The target is the regulatory protein RecX from Micrococcales.

Target sequence: MSLSGSGGEDALAPVTYLPGAREAEILARAEAEARNLAEGDADSEYAAQERRAENITMHALTRRGQSRAEIGDLLLRREIDVCVAESELDRLERVGLIDDRALAADLVERLRTRKKLGPSALRQELMRRKIDRDAIEEALNEAEEEDGDDLVLELARDRVRRLGGLDRTTAERRLVDFLARKGHGGSGAREAARQALDERDSGYGGDTVHRVQFR

Starting binder sequence: SVDADGLTPEERIEEDLREMAKVVRYLRREIKFSPFEQRNISTLERAYAAGLITNDEMVHYLLIIANVARAR

This is the structural model for those sequences.
């Protein structure tokens, strides 16, 4: 890498040019242009609100997925004009950065897999996240088709191992209460609890060759 | 008709897509994005290719994502 020469090398960029240098210049120029636009467009209240809304929403959306209603509430709390907020929400949905159906499916998968939550607890969490009602029901229906009823029984079997030393009636009540807290209620949960306790008390781990007797 | 660079409208679109792909590749090399951030970038790539966002919007969104990722 000679820095001297008869003139041609002095006119050329150094050999240290790296892949991506043009791309870095493009981004640096865009950052400078965004600063200049903020100064030039600050005189228009509506345009200033649009830029502010965009910054608010993108920062929120980069931290986690958000429902349409969550972002809408955030924008209103940050005193964004209602018309600006609705336009931003519509745009975010059009581009796919807000998608209540995708958010619901993602949350159901994570919560069901990691915490083994049942439909009522899943619904409660999706509602807390202000997800569209139709998206909630679609996600819950899809999850039910994948797992069926085996999840409740598996959860009961795992939990019953921690209920040693209790009489049958107390163990069953605690197991049913535990399943209810996980979002598994009703007769299905009571049946799963009874079956898990029957399996533990019989010494067999769920072999269906033996008929289970209800008494 | 052609633009100032001698490109038809279709050729301009293809050039813009190619240039934006280089910017995204550069960012992915320079910044270790989380899986969630990678999904947002992929969503933006699809939206840009579909013409749903402008060049300026795409660059602005990428800048915000990059700045948040660097601050982690």
């Amino acid at each position: 890498m000679s820095l001297s020469g008869s003139g041609g090398e002095d006119a050329l960029a150094p050999v240290t040019y790296l892949p991506g240098a043009r791309e870095a210049e493009i981004l640096a120029r865009a950052e400078a242009e965004a600063r200049n636009l903020a100064e030039g467009d600050a005189d228009s209240e509506y345009a200033a609100q649009e830029r502010r809304a965009e910054n608010i929403t993108m920062h929120a959306l980069t931290r986690r997925g958000q429902s349409r209603a969550e972002i809408g509430d955030l924008l209103l709390r940050r005193e964004i004009d209602v018309c600006v907020a609705e336009s931003e929400l519509d745009r975010l949905e059009r581009v796919g950065l807000i998608d209540d159906r995708a958010l619901a499916a993602d949350l159901v998968e994570r919560l069901r897999t990691r915490k083994k939550l049942g439909p009522s607890a899943l619904r409660q969490e999706l509602m807390r996240r202000k997800i569209d009602r139709d998206a909630i029901e679609e996600a819950l229906n899809e999850a039910e088709e994948e797992d069926g009823d085996d999840l409740v029984l598996e959860l009961a079997r795992d939990r019953v191992r921690r209920l040693g030393g209790l009489d049958r009636t107390t163990a069953e009540r605690r197991l049913v209460d535990f399943l209810a807290r996980k979002g598994h209620g009703g007769s299905g949960a009571r049946e799963a609890a009874r079956q898990a306790l029957d399996e533990r008390d019989s010494g067999y781990g769920g072999d269906t060759v033996h008929r289970v007797q209800f008494r | 008709s052609v633009d100032a660079d001698g490109l038809t409208p279709e050729e301009r679109i293809e050039e813009d897509l190619r240039e934006m792909a280089k910017v995204v590749r550069y960012l992915r090399r320079e910044i270790k994005f989380s899986p969630f951030e990678q999904r947002n970038i992929s969503t933006l790539e699809r939206a840009y290719a579909a013409g749903l966002i402008t060049n300026d919007e795409m660059v602005h969104y990428l800048l915000i994502i990059a700045n948040v990722a660097r601050a982690r």

Nothing was tested at the bench: all structures and binding effects are model predictions.

## Mutant 1: R39P

In the starting design, the initial template, helix 2 residue R39 formed a salt bridge with target D106. R39P was predicted to impair binding severely and was discarded. The mutant could not be placed reliably on the target. Proline removes the charge and a backbone hydrogen-bond donor, so it may have disrupted the helix as well as the bridge.

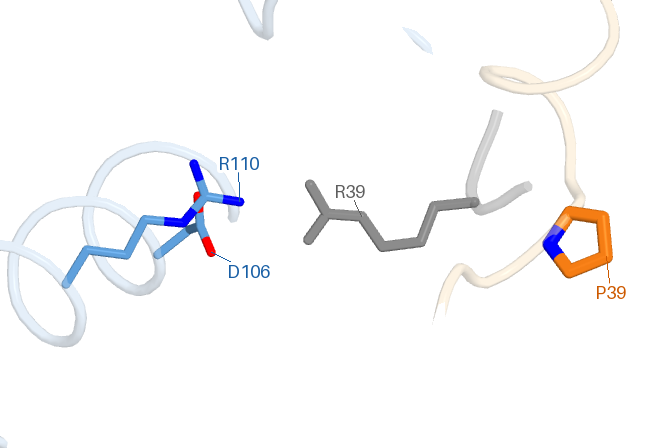
R39P laid onto the template's pose near target D106 and R110, with the old side chain gray, the new one orange and target residues blue. Throughout, dashed lines are the polar contacts of just the one model drawn; the discussion ignores those that don't recur across predictions.

## Mutant 2: K22G

K22, in binder helix 1, lay against target E23. Computed binding went up with K22G, which became the template. Glycine only grazed E23, while binder E19 gained contact with target I26. Removing the long side chain may have let the helix settle better.

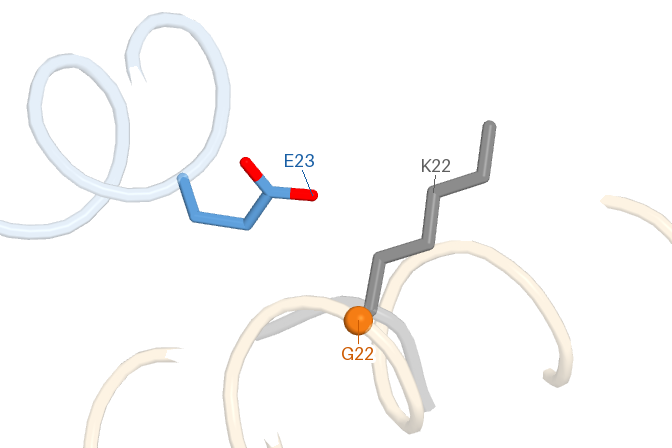
K22G with target E23.

## Mutant 3: I64W

Binder I64, in helix 3, contacted target M58 and H59. The I64W mutant was predicted to bind worse and was dropped. Tryptophan kept these partners and reached target N55, while target L97 exchanged contact with binder T43 for L44. The large ring probably disturbed the neighbouring fit.

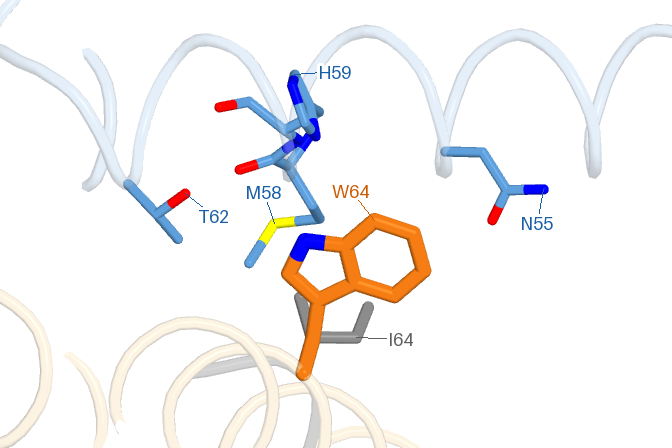
I64W with target N55, M58, H59 and T62.

## Mutant 4: L27W

L27 of binder helix 1 rested on the target's own L27. L27W weakened the modelled interaction and was rejected. Tryptophan still touched that leucine, but the binder shifted and its E19 left target I26, suggesting too little room for the ring.

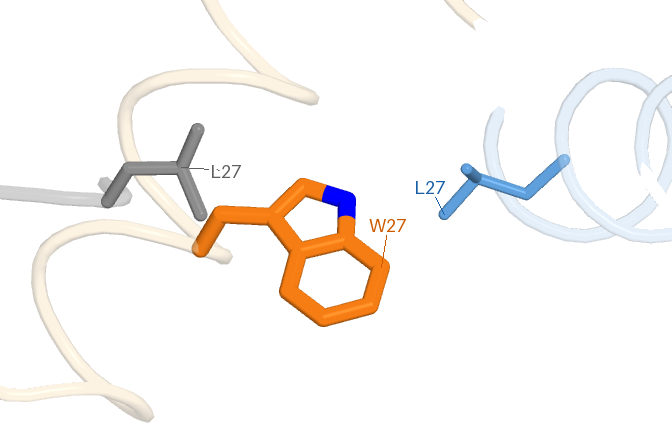
Binder L27W with target L27.

## Mutant 5: F36Q

F36, in binder helix 2, covered target L61, T62, R63, R64 and G65. F36Q was predicted to improve binding and was carried forward. Glutamine touched T62, R63 and R64 and hydrogen-bonded to the G65 backbone. Binder E37 also gained target T62, and binder L44 gained target L97. An amide plausibly suits this polar helix end better than a phenyl ring does.

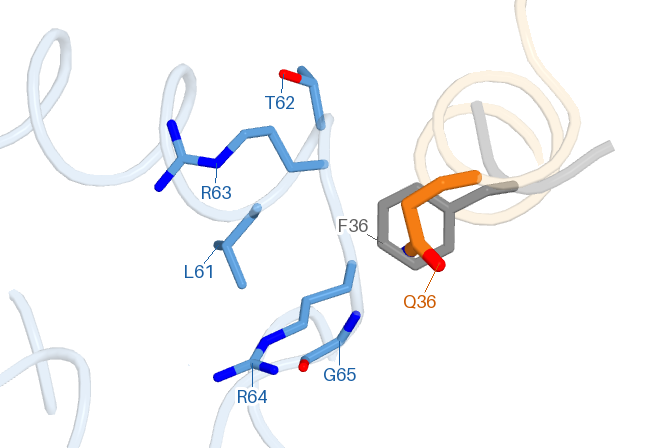
F36Q with target L61, T62, R63, R64 and G65.

## Mutant 6: D5R

Binder loop residue D5 had no persistent target contact. D5R was predicted to be neutral and was not kept. Arginine also found no steady partner, probably explaining why charge reversal mattered little.

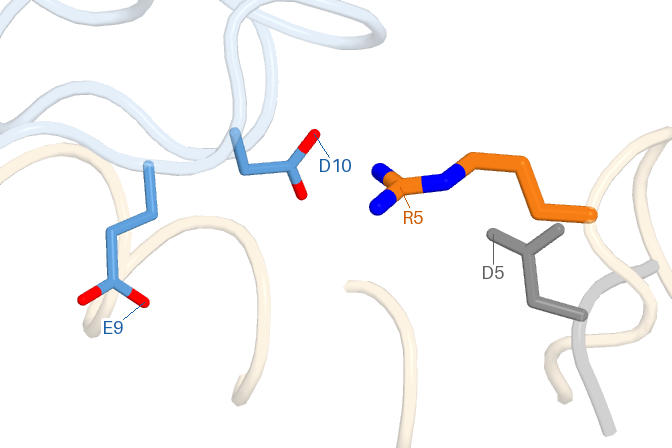
D5R with target E9 and D10.

## Mutant 7: V23G

In binder helix 1, V23 packed against target E23, I26 and L27. Computed binding went down with V23G, so valine stayed. Glycine retained only a marginal contact with E23, and the binder moved. Its Y26 lost target E23 and A24, and its Q36 lost target R63. Valine apparently anchored this helix through nonpolar packing.

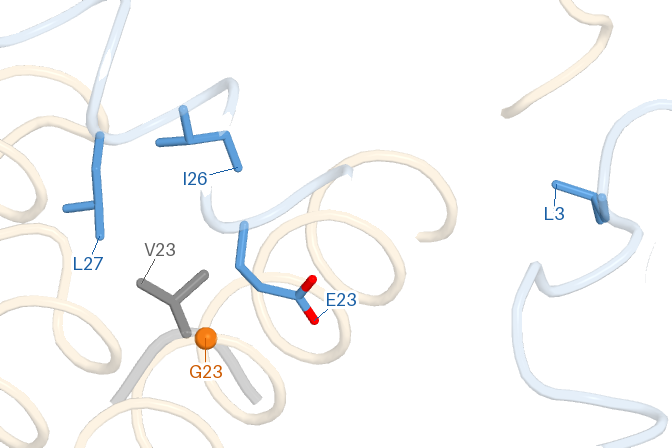
V23G with target L3, E23, I26 and L27.

## Mutant 8: I53L

I53, in the binder loop before helix 3, touched target V95. The modelled interaction got stronger with I53L, which became the template. Leucine touched the same valine, so the contacts did not explain the gain.

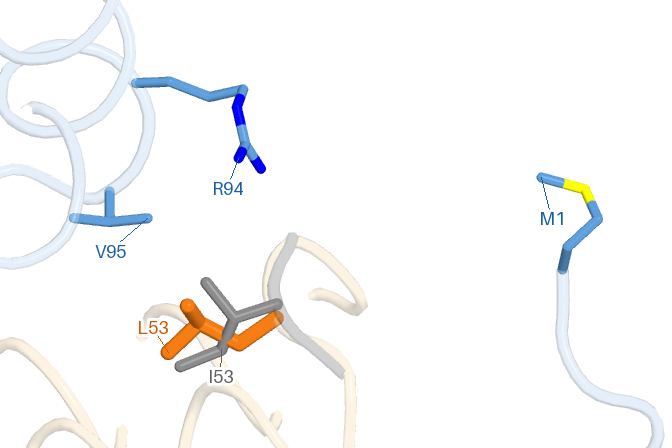
I53L with target M1, R94 and V95.

## Mutant 9: N40M+V68I

Binder N40, in helix 2, hydrogen-bonded to the target L61 backbone and touched L97; binder V68, in helix 3, contacted target H59 and T62. N40M+V68I was predicted to be beneficial, and both mutations were adopted. M40 gave up the hydrogen bond but packed on target M58, L61, T62 and L97. I68 added target M58, and binder I64 gained target E54. Fuller nonpolar packing probably helped, although neither mutation could be credited alone.

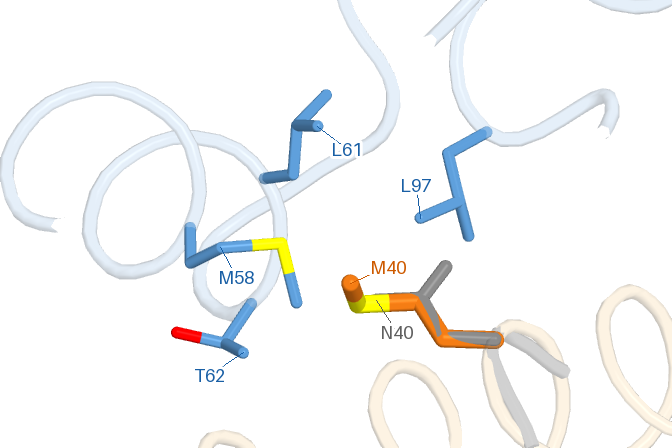
N40M with target M58, L61, T62 and L97.

## Mutant 10: L52K

Binder loop residue L52 made a backbone hydrogen bond to target R94. L52K left computed binding essentially unchanged and was set aside. The bond persisted, as expected for a main-chain interaction. Binder E57 gained a salt bridge to R94, and binder L44 and Y61 reached target V95, without net benefit.

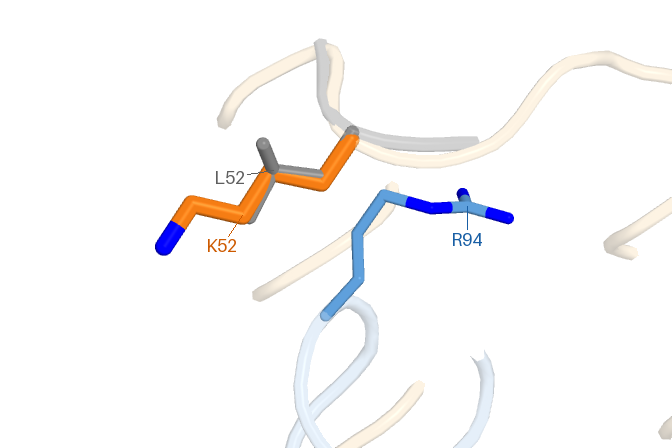
L52K with target R94.

## Mutant 11: E19Q

E19, in binder helix 1, formed a salt bridge with target R22 and touched I26. E19Q was predicted to bind about as well, and the template stood. Glutamine kept the I26 contact without the bridge, suggesting that the charge contributed little.

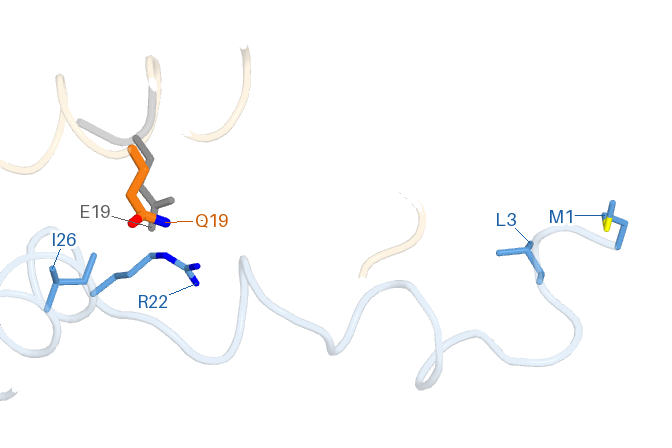
E19Q with target M1, L3, R22 and I26.

## Mutant 12: S42D

S42, in binder helix 2, made no lasting target contact. The modelled interaction held steady with S42D, which was not adopted. Aspartate likewise lacked a partner, probably lying too far away to matter.

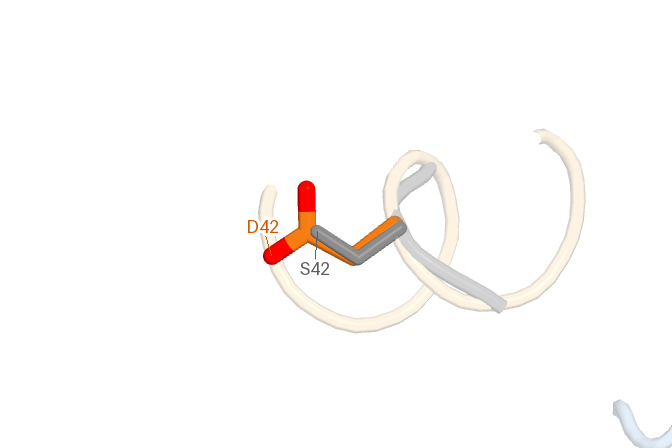
S42D, with no target residue close enough to be drawn.

## Mutant 13: Y61F

Binder Y61, in helix 3, packed on target M58, R91 and L97 and hydrogen-bonded to R91. No appreciable change in binding was predicted for Y61F, and tyrosine was retained. Phenylalanine lost the hydrogen bond but kept the packing and added target L92 and V95. These changes may have offset each other.

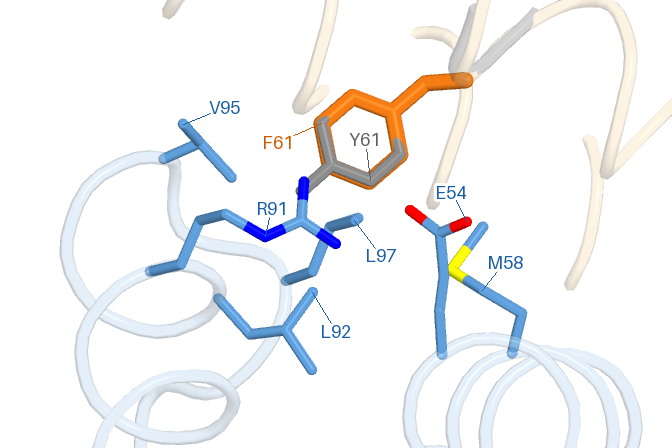
Y61F with target E54, M58, R91, L92, V95 and L97.

## Mutant 14: E19N

E19N shortened and neutralized the helix 1 glutamate that contacted target R22 and I26. Computed binding stayed level, and the mutation was dropped. Asparagine only brushed R22, so the I26 contact also appeared dispensable.

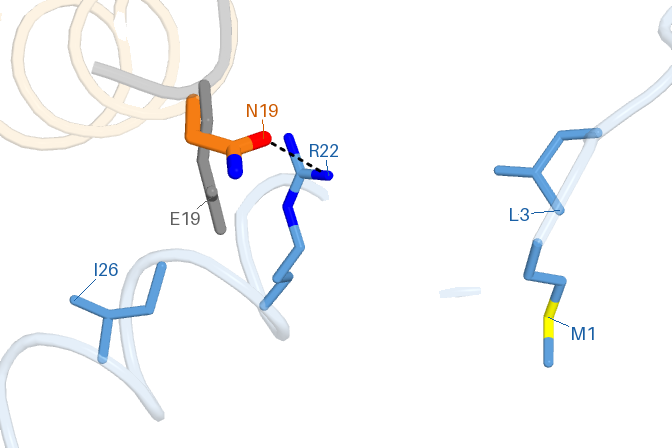
E19N with target M1, L3, R22 and I26.

## Mutant 15: N67D

N67, in binder helix 3, made slight contact with target E31. N67D was predicted to be neutral and was not carried forward. Aspartate placed a like charge near E31, but any repulsion seemed small, perhaps because the position was peripheral.

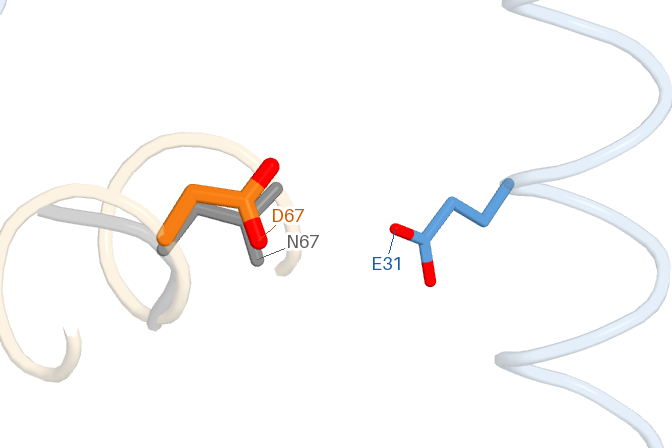
N67D with target E31.

## Mutant 16: M40L

In binder helix 2, M40 contacted target M58, L61, T62 and L97. The M40L mutant was predicted to bind similarly, so methionine remained. Leucine lost M58 but kept the other partners, suggesting that nonpolar bulk sufficed without methionine's reach.

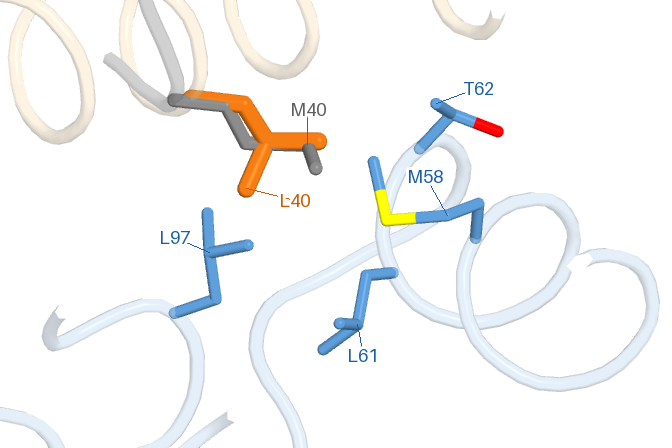
M40L with target M58, L61, T62 and L97.

## Mutant 17: L27A

L27A trimmed the helix 1 leucine that lay on target L27. The modelled interaction was about as strong, and the template was unchanged. Alanine scarcely reached the target. Taken with L27W, this suggested that avoiding excess bulk mattered more than the contact itself.

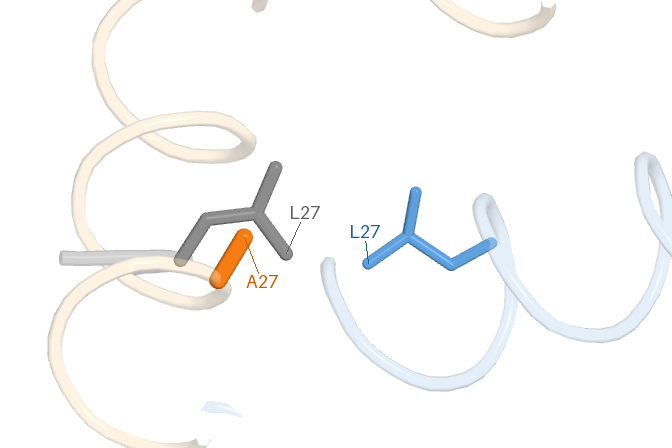
Binder L27A with target L27.

## Mutant 18: E19A

E19A removed most of the helix 1 side chain that engaged target R22 and I26. It was predicted to have little effect on binding and was not kept. Alanine merely grazed R22. As with glutamine and asparagine, the salt bridge seemed expendable.

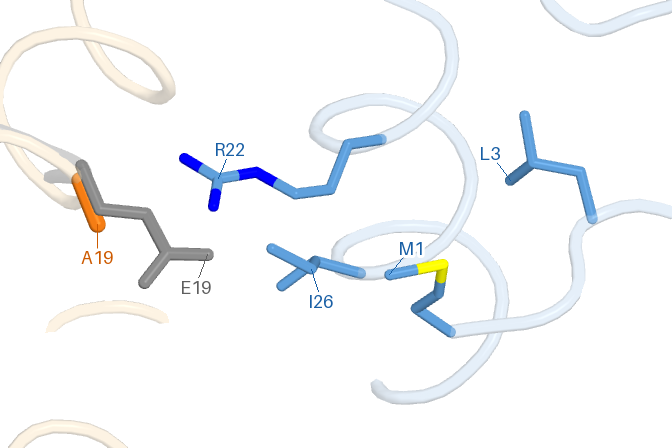
E19A with target M1, L3, R22 and I26.

## Final design

The best design was mutant 9, carrying K22G+F36Q+N40M+I53L+V68I. It was predicted to bind far better than the starting design, with a confidently modelled interface.

Final binder sequence: SVDADGLTPEERIEEDLREMAGVVRYLRREIKFSPQEQRMISTLERAYAAGLLTNDEMVHYLLIIANIARAR

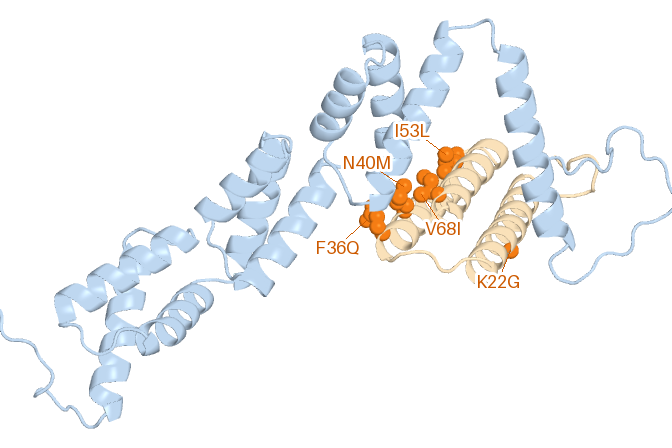
The final complex, with the target pale blue, the binder pale orange and side chains that differ from the start as orange spheres.

The predictions favored nonpolar coverage of target M58, L61, T62 and L97. In the binder, this came from methionine or leucine at 40, isoleucines at 64, 65 and 68, and tyrosine or phenylalanine at 61. Binder T43, L44 and A47 extended the packing across target V95 to L97. Beside V95, leucine was preferred to isoleucine at binder position 53, and the backbone at 52 bonded to target R94. At binder position 36, polar glutamine was preferred to phenylalanine; in the final model it hydrogen-bonded to the target L61 backbone.

On the target helix bearing E23, I26 and L27, the predictions favored a compact nonpolar side chain, valine, at binder position 23, with Y26 packed alongside and glycine rather than lysine at 22. Charge changes at binder positions 5, 19, 42, 52 and 67 offered no computed advantage. The models argued against tryptophan at 27 or 64, glycine at 23 and, most strongly, proline at 39 within helix 2.